Reading a nanobody interface with a bacterial cyclase

The target, a bacterial cyclase or one domain of it, had this sequence: MPTIFLQHRVADYESWRPAYDEDVERRSAAGLSEIGVFRKTGDENLVLLVWGAENVESFQAMLNSEDLKHKMQEAGVVSEPEIWIGEGL

The starting binder, a nanobody of 124 residues, had this sequence: QVQLVESGGGLVQAGGSLKVSCAASGRTSSISSTAWFRQAPGKEREFVSGIDSSGSTDYADSVKGRFTISRDNTKNTVSLQMDSLKPEDTAVYYCAAWVLVRLGPGFYRLKKYWGQGTQVTVSS

Predicted structure:
């Protein structure tokens, strides 16, 4: 099962986190399960998301969603995502 | 690295057809999916259609049944056939590719690359 690492900057973590939590059904429908949510020490609006993924293709399809783009903007995401994928964990 | 170049845009009358193409060069075997987006003046860029490495396709509801995405692996080209064009289809059409860049055994960076865009204008 691939592991997805996604990093992006948010304008304000406290505002962003509830919106992220509310969007769990989109992630589940894309075959994603949460492993962790992390904040960079000393730069606490830089968020690293770690998910288990059933497949990369469903994750990529989710990333093209306009509704997701709008939800991220409303939640205060202010950067493009940086994404890594690991296998063999 | 991957470079994407769109072509085939132009002026067409409503009800007409046009084909736009996205030619990929560079490390094209690393492309995991390709998609078309469009941006009309004063609007946000929106998803139009995508095709993944397995050949699975997806379409925005506004273009379903009128647009067809296809891939030619021999030419490293992804094309969008646009039929029954409407004035609201007027936009700059961009191709984008998700690329897996290998960083080590079983570890990849997923990057998105964009083309420069091609203008499609549909006159009423």
């Amino acid at each position: 099962m691939p592991t997805i690492f996604l990093q992006h900057r948010v304008a304000d973590y406290e505002s962003w986190r509830p919106a992220y939590d509310e969007d769990v059904e989109r992630r589940s429908a894309a075959g994603l399960s949460e492993i962790g949510v992390f904040r960079k020490t000393g730069d606490e609006n830089l968020v690293l998301l770690v998910w288990g993924a059933e497949n990369v293709e469903s994750f990529q399809a989710m990333l093209n969603s306009e509704d997701l783009k709008h939800k991220m903007q409303e939640a205060g995401v202010v950067s493009e995502p940086e994404i890594w994928i690991g296998e063999g964990l | 690295q991957v470079q994407l170049v769109e072509s085939g845009g132009g002026l067409v009358q409503a009800g007409g057809s046009l084909k736009v193409s996205c030619a990929a060069s560079g490390r094209t075997s690393s492309i995991s999916s390709t998609a078309w987006f469009r941006q009309a003046p004063g609007k946000e860029r929106e998803f139009v259609s995508g095709i993944d490495s397995s050949g699975s396709t997806d379409y925005a509801d506004s273009v379903k049944g009128r647009f067809t995405i296809s891939r030619d692996n021999t030419k490293n080209t992804v094309s969008l056939q646009m039929d029954s064009l409407k004035p609201e289809d007027t936009a700059v059409y961009y191709c984008a590719a998700w690329v897996l860049v290998r960083l080590g055994p079983g570890f990849y960076r997923l990057k998105k690359y964009w083309g420069q865009g091609t203008q499609v204008t549909v006159s009423s």

The site had two parts: a helical stretch from target V56 to H70, and a strand running from E82 toward the loop residue E87. The binder's CDR1, CDR2 and framework faced the helical part, while CDR3 paired its backbone with the strand and reached across to the helix. Residues are numbered sequentially along each chain, without an antibody scheme. All structures and changes in binding were computed, and none was checked by measurement. Each candidate was made from the best design so far, called the baseline, and compared with it.

The first candidate changed W to G at position 98 in CDR3 and K to W at position 112. W98 had packed against target L63 and I83 and hydrogen-bonded to N64, which K112 only grazed. Given both edits, the binder was predicted to bind far worse. No reliable pose emerged. Losing the large ring at 98 plausibly left a cavity, though the bulk added at 112 may also have mattered.

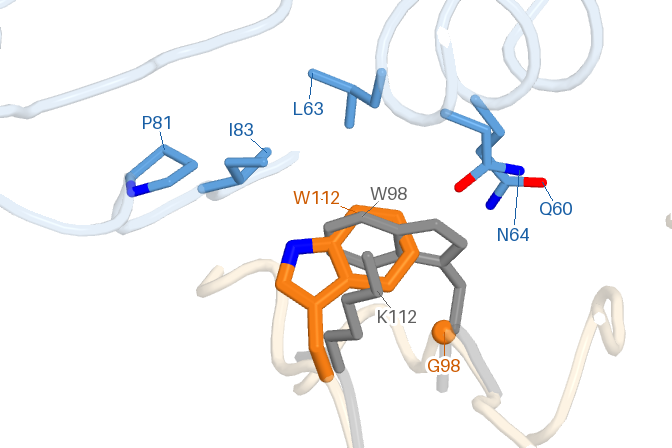
W to G at 98 and K to W at 112, overlaid on the earlier pose near target L63, N64 and I83, with old side chains gray, new ones orange and target residues blue. Only one of the repeated predictions is pictured each time, with dashes for its possible hydrogen bonds; a bond that most other predictions lack is treated as absent in the text.

Next came D to T at position 52 in CDR2 and L to I at position 100 in CDR3, where the old residues brushed target E57 and I85, respectively. This candidate underperformed the baseline in predicted binding. T52 still brushed E57, and I100 made no lasting contact. Gains elsewhere, including a salt bridge from binder R109 to target E82, came with losses at target E66 and F59, leaving no clear cause.

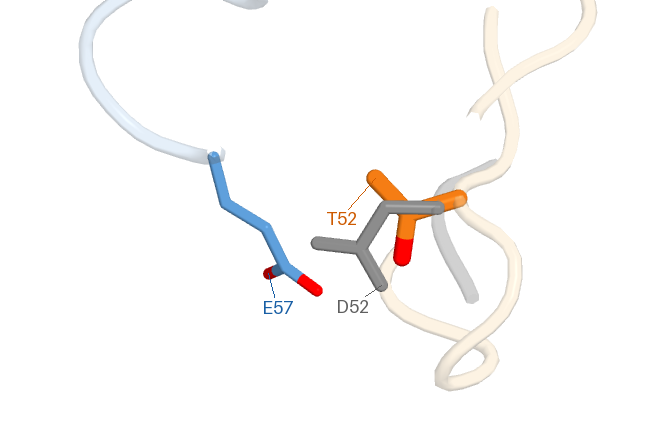
D to T at 52, beside target E57.

Another candidate changed A to R at position 35 in CDR1 and G to V at position 106 in CDR3. A35 had grazed target N64, and G106 had shared a backbone hydrogen bond with E87. The pair likely made a far looser binder, and no dependable pose was found. Arginine may have crowded the interface, or valine may have resisted a backbone shape open to glycine.

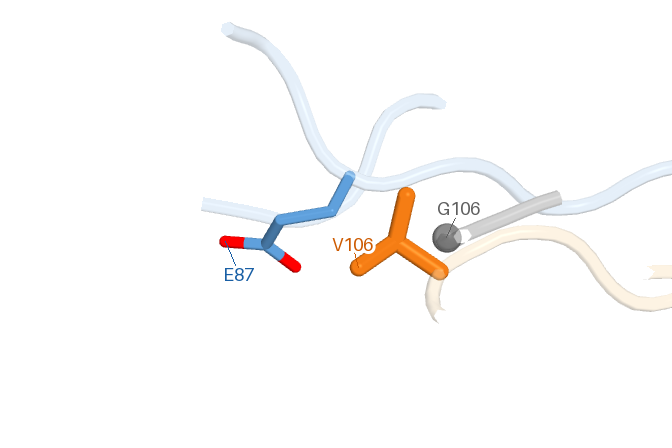
G to V at 106, beside target E87.

Then came a single edit, W to Y at position 98, replacing the ring that touched target L63, I83 and N64. Relative to the baseline, it strengthened the predicted association and was carried forward. Y98 packed against Q60 and L63, and binder R109 gained a salt bridge to E82. The hydrogen bond to N64 disappeared, as did binder L110's contact with F59, so the smaller ring probably just fitted the helix surface better.

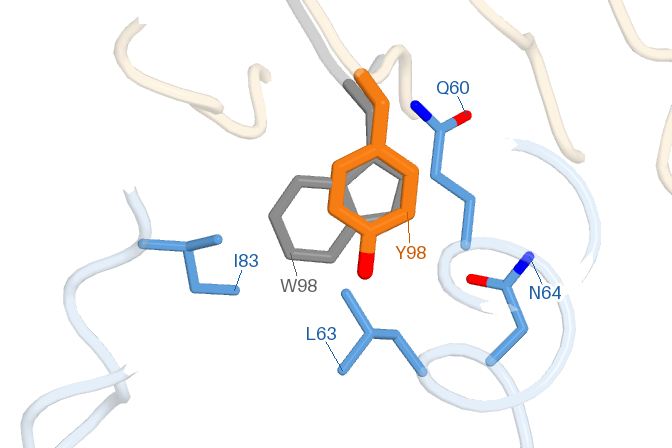
W to Y at 98, among target Q60, L63, N64 and I83.

In CDR2, D to Y at position 52 was paired with S to T at position 53. D52 now rested against target E57, which S53 skimmed. With these edits the binder was expected to bind better, and both entered the baseline. Y52 covered E57 and A61, T53 stayed marginal, and binder S54 gained hydrogen bonds to E57. Replacing an acid beside a glutamate with a broad, neutral ring is a plausible explanation, although neither edit was tried alone.

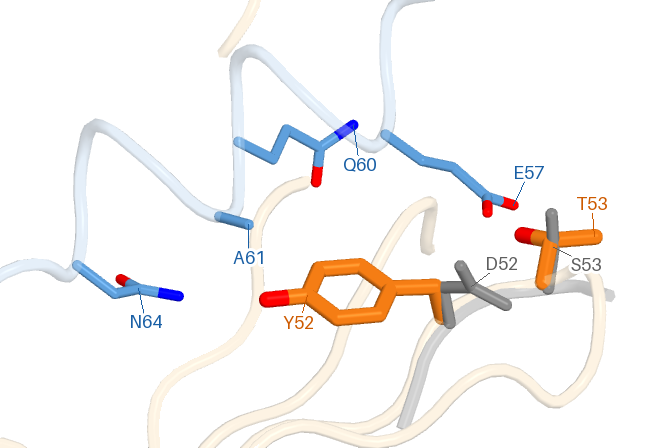
D to Y at 52 and S to T at 53, near target E57 and A61.

The next edit was S to K at position 56, a CDR2 residue in faint contact with target E57. The candidate roughly matched the baseline in predicted binding and was not kept. Lysine also only skimmed E57. An opposite charge nearby apparently offered little without forming a salt bridge.

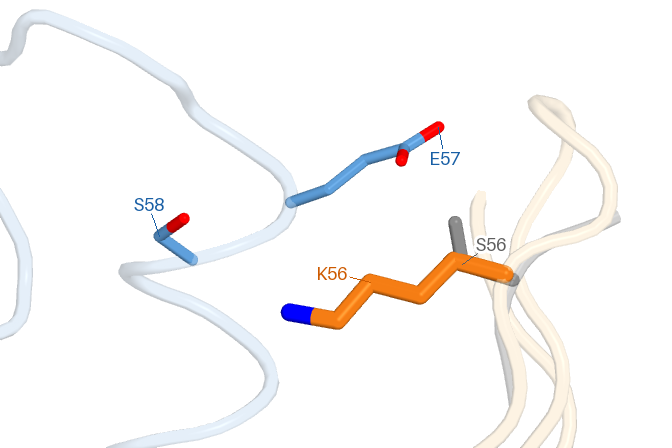
S to K at 56, near target E57 and S58.

In CDR3, V to L at position 101 accompanied L to M at position 110. V101 had no stable contact, while L110 packed against target I83 and I85 and made a backbone hydrogen bond with I83. The edits likely made a tighter binder, and both were retained. L101 stayed clear of the target. M110 kept the old contacts and also reached F59 and Q60, while binder S56 gained a hydrogen bond to E57. Methionine's flexible, unbranched chain probably suited the largely hydrophobic space between helix and strand.

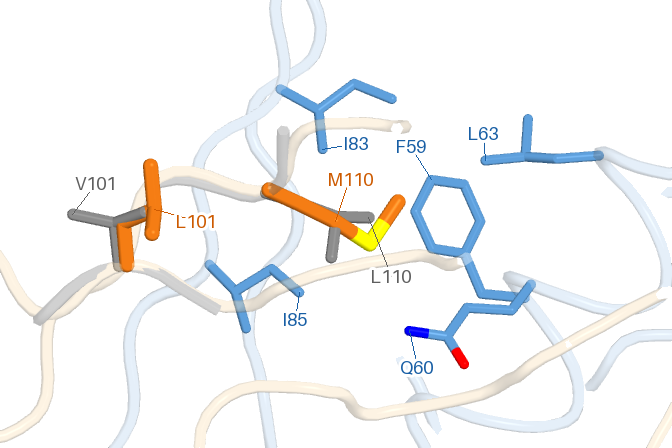
L to M at 110 and V to L at 101, with target F59, Q60, I83 and I85.

The following candidate combined F to I at position 107 with M to L at position 110. F107 had lain against target F5, W84 and I85, and M110 had spanned helix and strand. The edits greatly weakened the modelled association. I107 had no persistent contact, and L110 merely brushed the target, without its backbone bond to I83. Since the starting design accommodated L110, losing the aromatic ring at 107 was the likelier main cause.

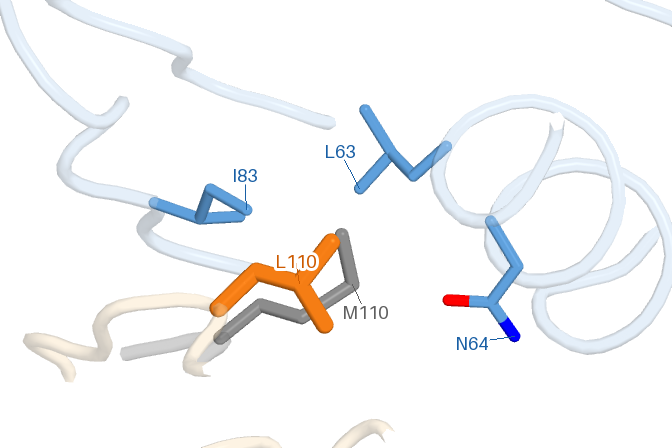
M to L at 110, with the old binder overlaid on the new pose near target L63, N64 and I83.

Y to D at position 98 was tried alone, replacing the ring on target Q60 and L63. Given this edit, the binder was predicted to bind far worse. D98 only grazed K69, and the hydrogen bonds from binder S33 to Q60 and S56 to E57 vanished. A short, charged side chain presumably could not cover the leucine and was costly to bury.

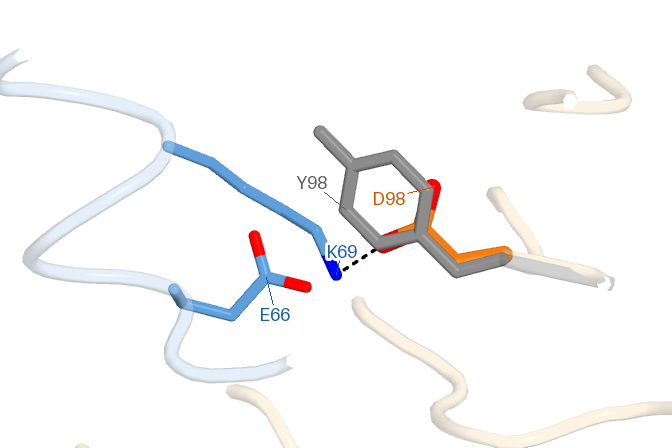
Y to D at 98, with the old binder overlaid on the new pose near target E66 and K69.

Next were Y to G at position 52 and Y to A at position 98. The former tyrosine had covered target E57 and A61, the latter Q60 and L63. This candidate fell far below the baseline in predicted binding and yielded no trustworthy pose. Removing both rings probably stripped away too much packing along the helix.

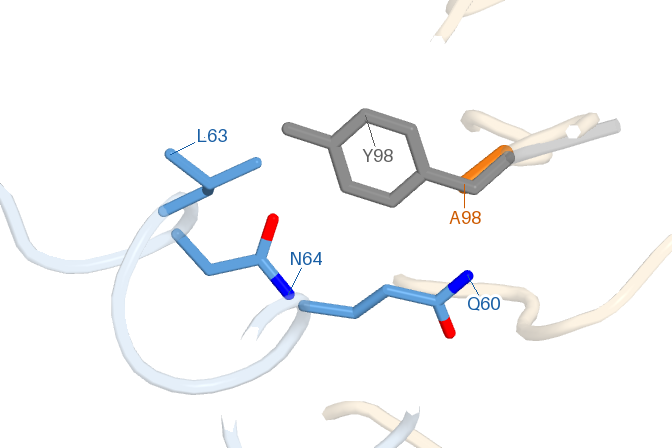
Y to A at 98, overlaid on the earlier pose near target Q60, L63 and N64.

Y to W at position 98 and M to L at position 110 restored two starting residues. Both outgoing side chains had touched target Q60, with Y98 also on L63 and M110 on F59, I83 and I85. The pair likely made a looser binder. W98 regained its original contacts, including the hydrogen bond to N64, but neither residue now packed against Q60, which may explain the decline.

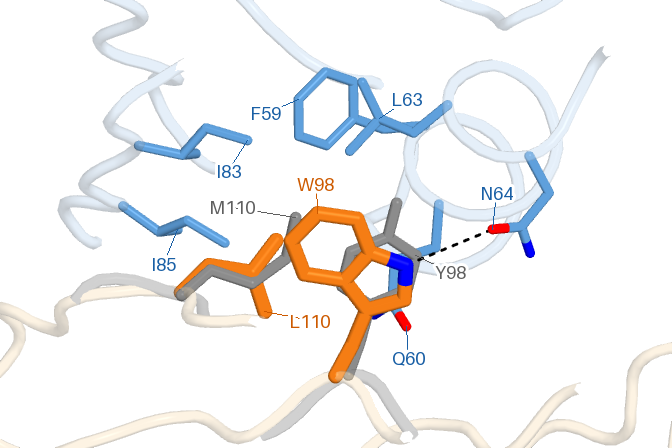
Y to W at 98 and M to L at 110, among target F59, Q60, L63, N64 and I83.

Another candidate changed D to A at position 58 in CDR2, which had grazed target A61, and Y to N at position 98, which had covered Q60 and L63. Relative to the baseline, the predicted association weakened. A58 made no lasting contact, and N98 only brushed Q60. The small amide was probably a poor substitute for the ring's packing surface.

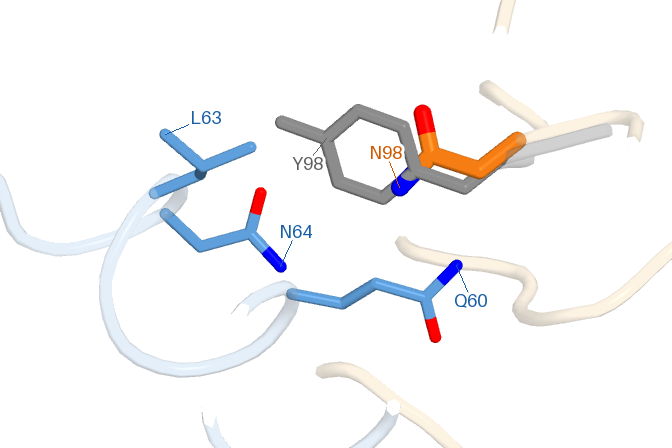
Y to N at 98, near target Q60, L63 and N64.

Then came G to D at position 106 and F to D at position 107. G106 had bonded to the backbone of target E87, and F107 had packed against F5, W84 and I85. With both edits the binder was expected to bind far worse, and no credible pose remained. Acidic side chains plausibly suited neither the nearby glutamate nor the hydrophobic patch.

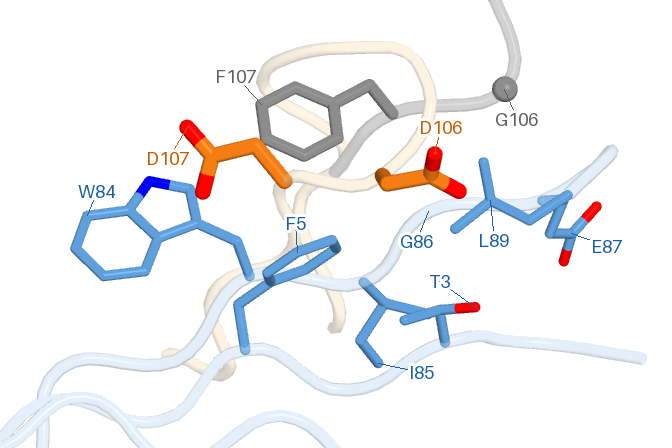
G to D at 106 and F to D at 107, overlaid on the earlier pose near target F5, W84, I85 and E87.

Y to V at position 98 was combined with L to I at position 100. Y98 had covered target Q60 and L63, while L100 skimmed I85. The candidate trailed the baseline in computed binding. I100 packed against I85, and binder E44 traded its hydrogen bond with H70 for a salt bridge with K69. However, V98 lost L63 and binder F107 lost F5. Valine's short reach suggested that being hydrophobic was not enough at 98.

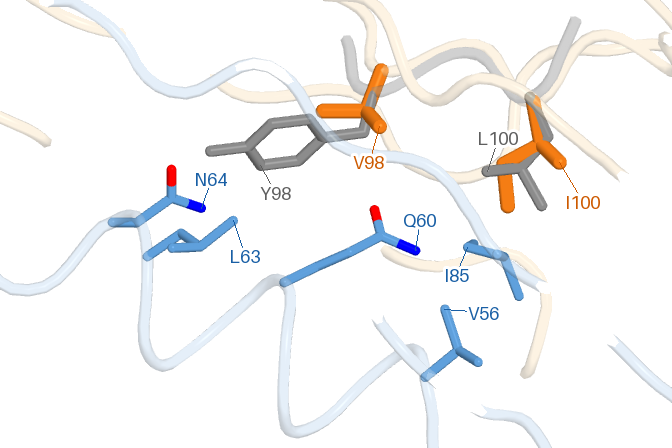
Y to V at 98 and L to I at 100, near target Q60, L63 and I85.

A further candidate changed S to N at position 54 and F to I at position 107. S54 had hydrogen-bonded to target E57, and F107 had rested on F5, W84 and I85. These edits likely made a far looser binder, with no reliable pose. Both candidates carrying I107 thus fared very poorly, suggesting that this patch needed a flat ring, although each carried a second edit.

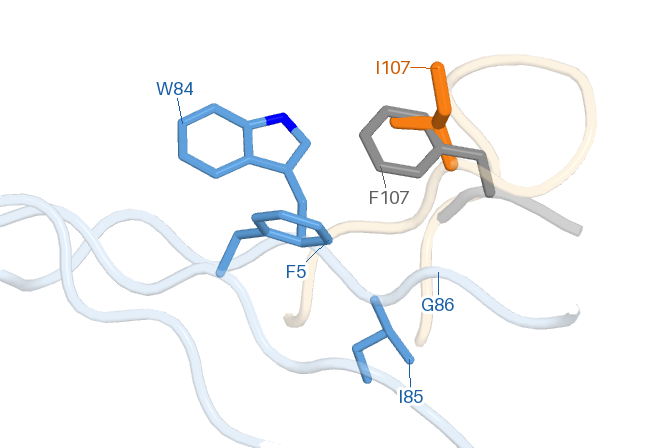
F to I at 107, overlaid on the earlier pose near target F5, W84 and I85.

S to R at position 33 in CDR1 was paired with Y to L at position 52. S33 had hydrogen-bonded to target Q60, and Y52 had covered E57 and A61. The edits greatly weakened the predicted association. The pose shifted, R33 only grazed the helix, L52 lost A61, and framework contacts with N64 and H70 disappeared. Arginine may have been too long for the space that serine occupied.

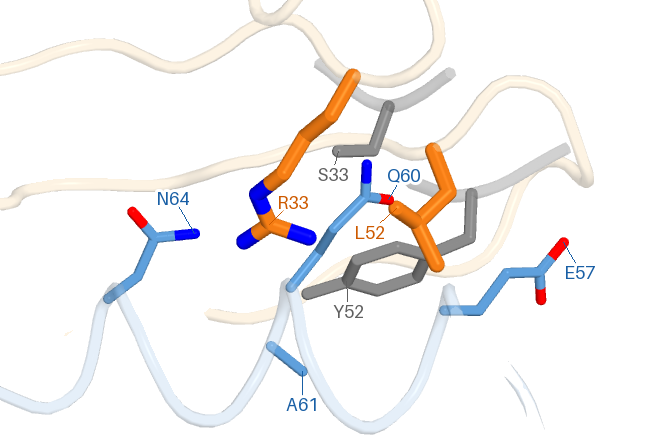
S to R at 33 and Y to L at 52, near target E57, Q60, A61 and N64.

The best design overall carried Y52, T53, Y98, L101 and M110. It had a confidently modelled interface and was predicted to bind far better than the start. Its sequence was: QVQLVESGGGLVQAGGSLKVSCAASGRTSSISSTAWFRQAPGKEREFVSGIYTSGSTDYADSVKGRFTISRDNTKNTVSLQMDSLKPEDTAVYYCAAYVLLRLGPGFYRMKKYWGQGTQVTVSS

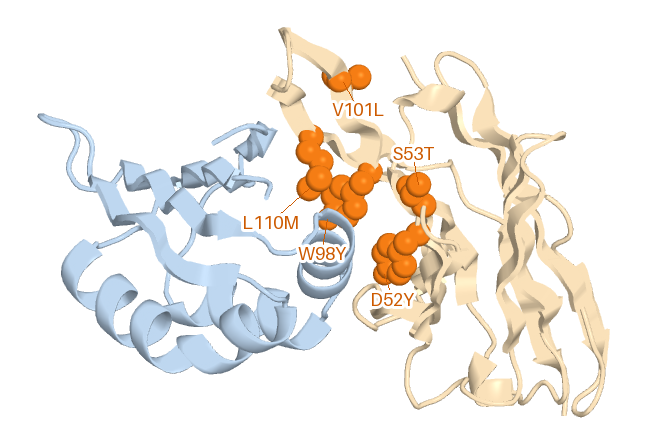
The final complex, with the target pale blue, the binder pale orange and side chains differing from the start as orange spheres.

Against this target, the predictions favored packing on both helix and strand. On the binder, that meant tyrosine at 98 over target Q60 and L63, and, on evidence from paired edits, tyrosine at 52 over E57 and A61, phenylalanine at 107 against F5, W84 and I85, and methionine at 110 between F59 and I83. Binder serines 32 and 33 supplied hydrogen bonds to target Q60, and serines 54 and 56 to E57. Backbone bonds from binder G106, Y108 and M110 held target E87, I85 and I83. The predictions argued against small or acidic residues at 98 and, less directly, against losing the ring at 107, replacing G106, or putting arginine at 33 or 35.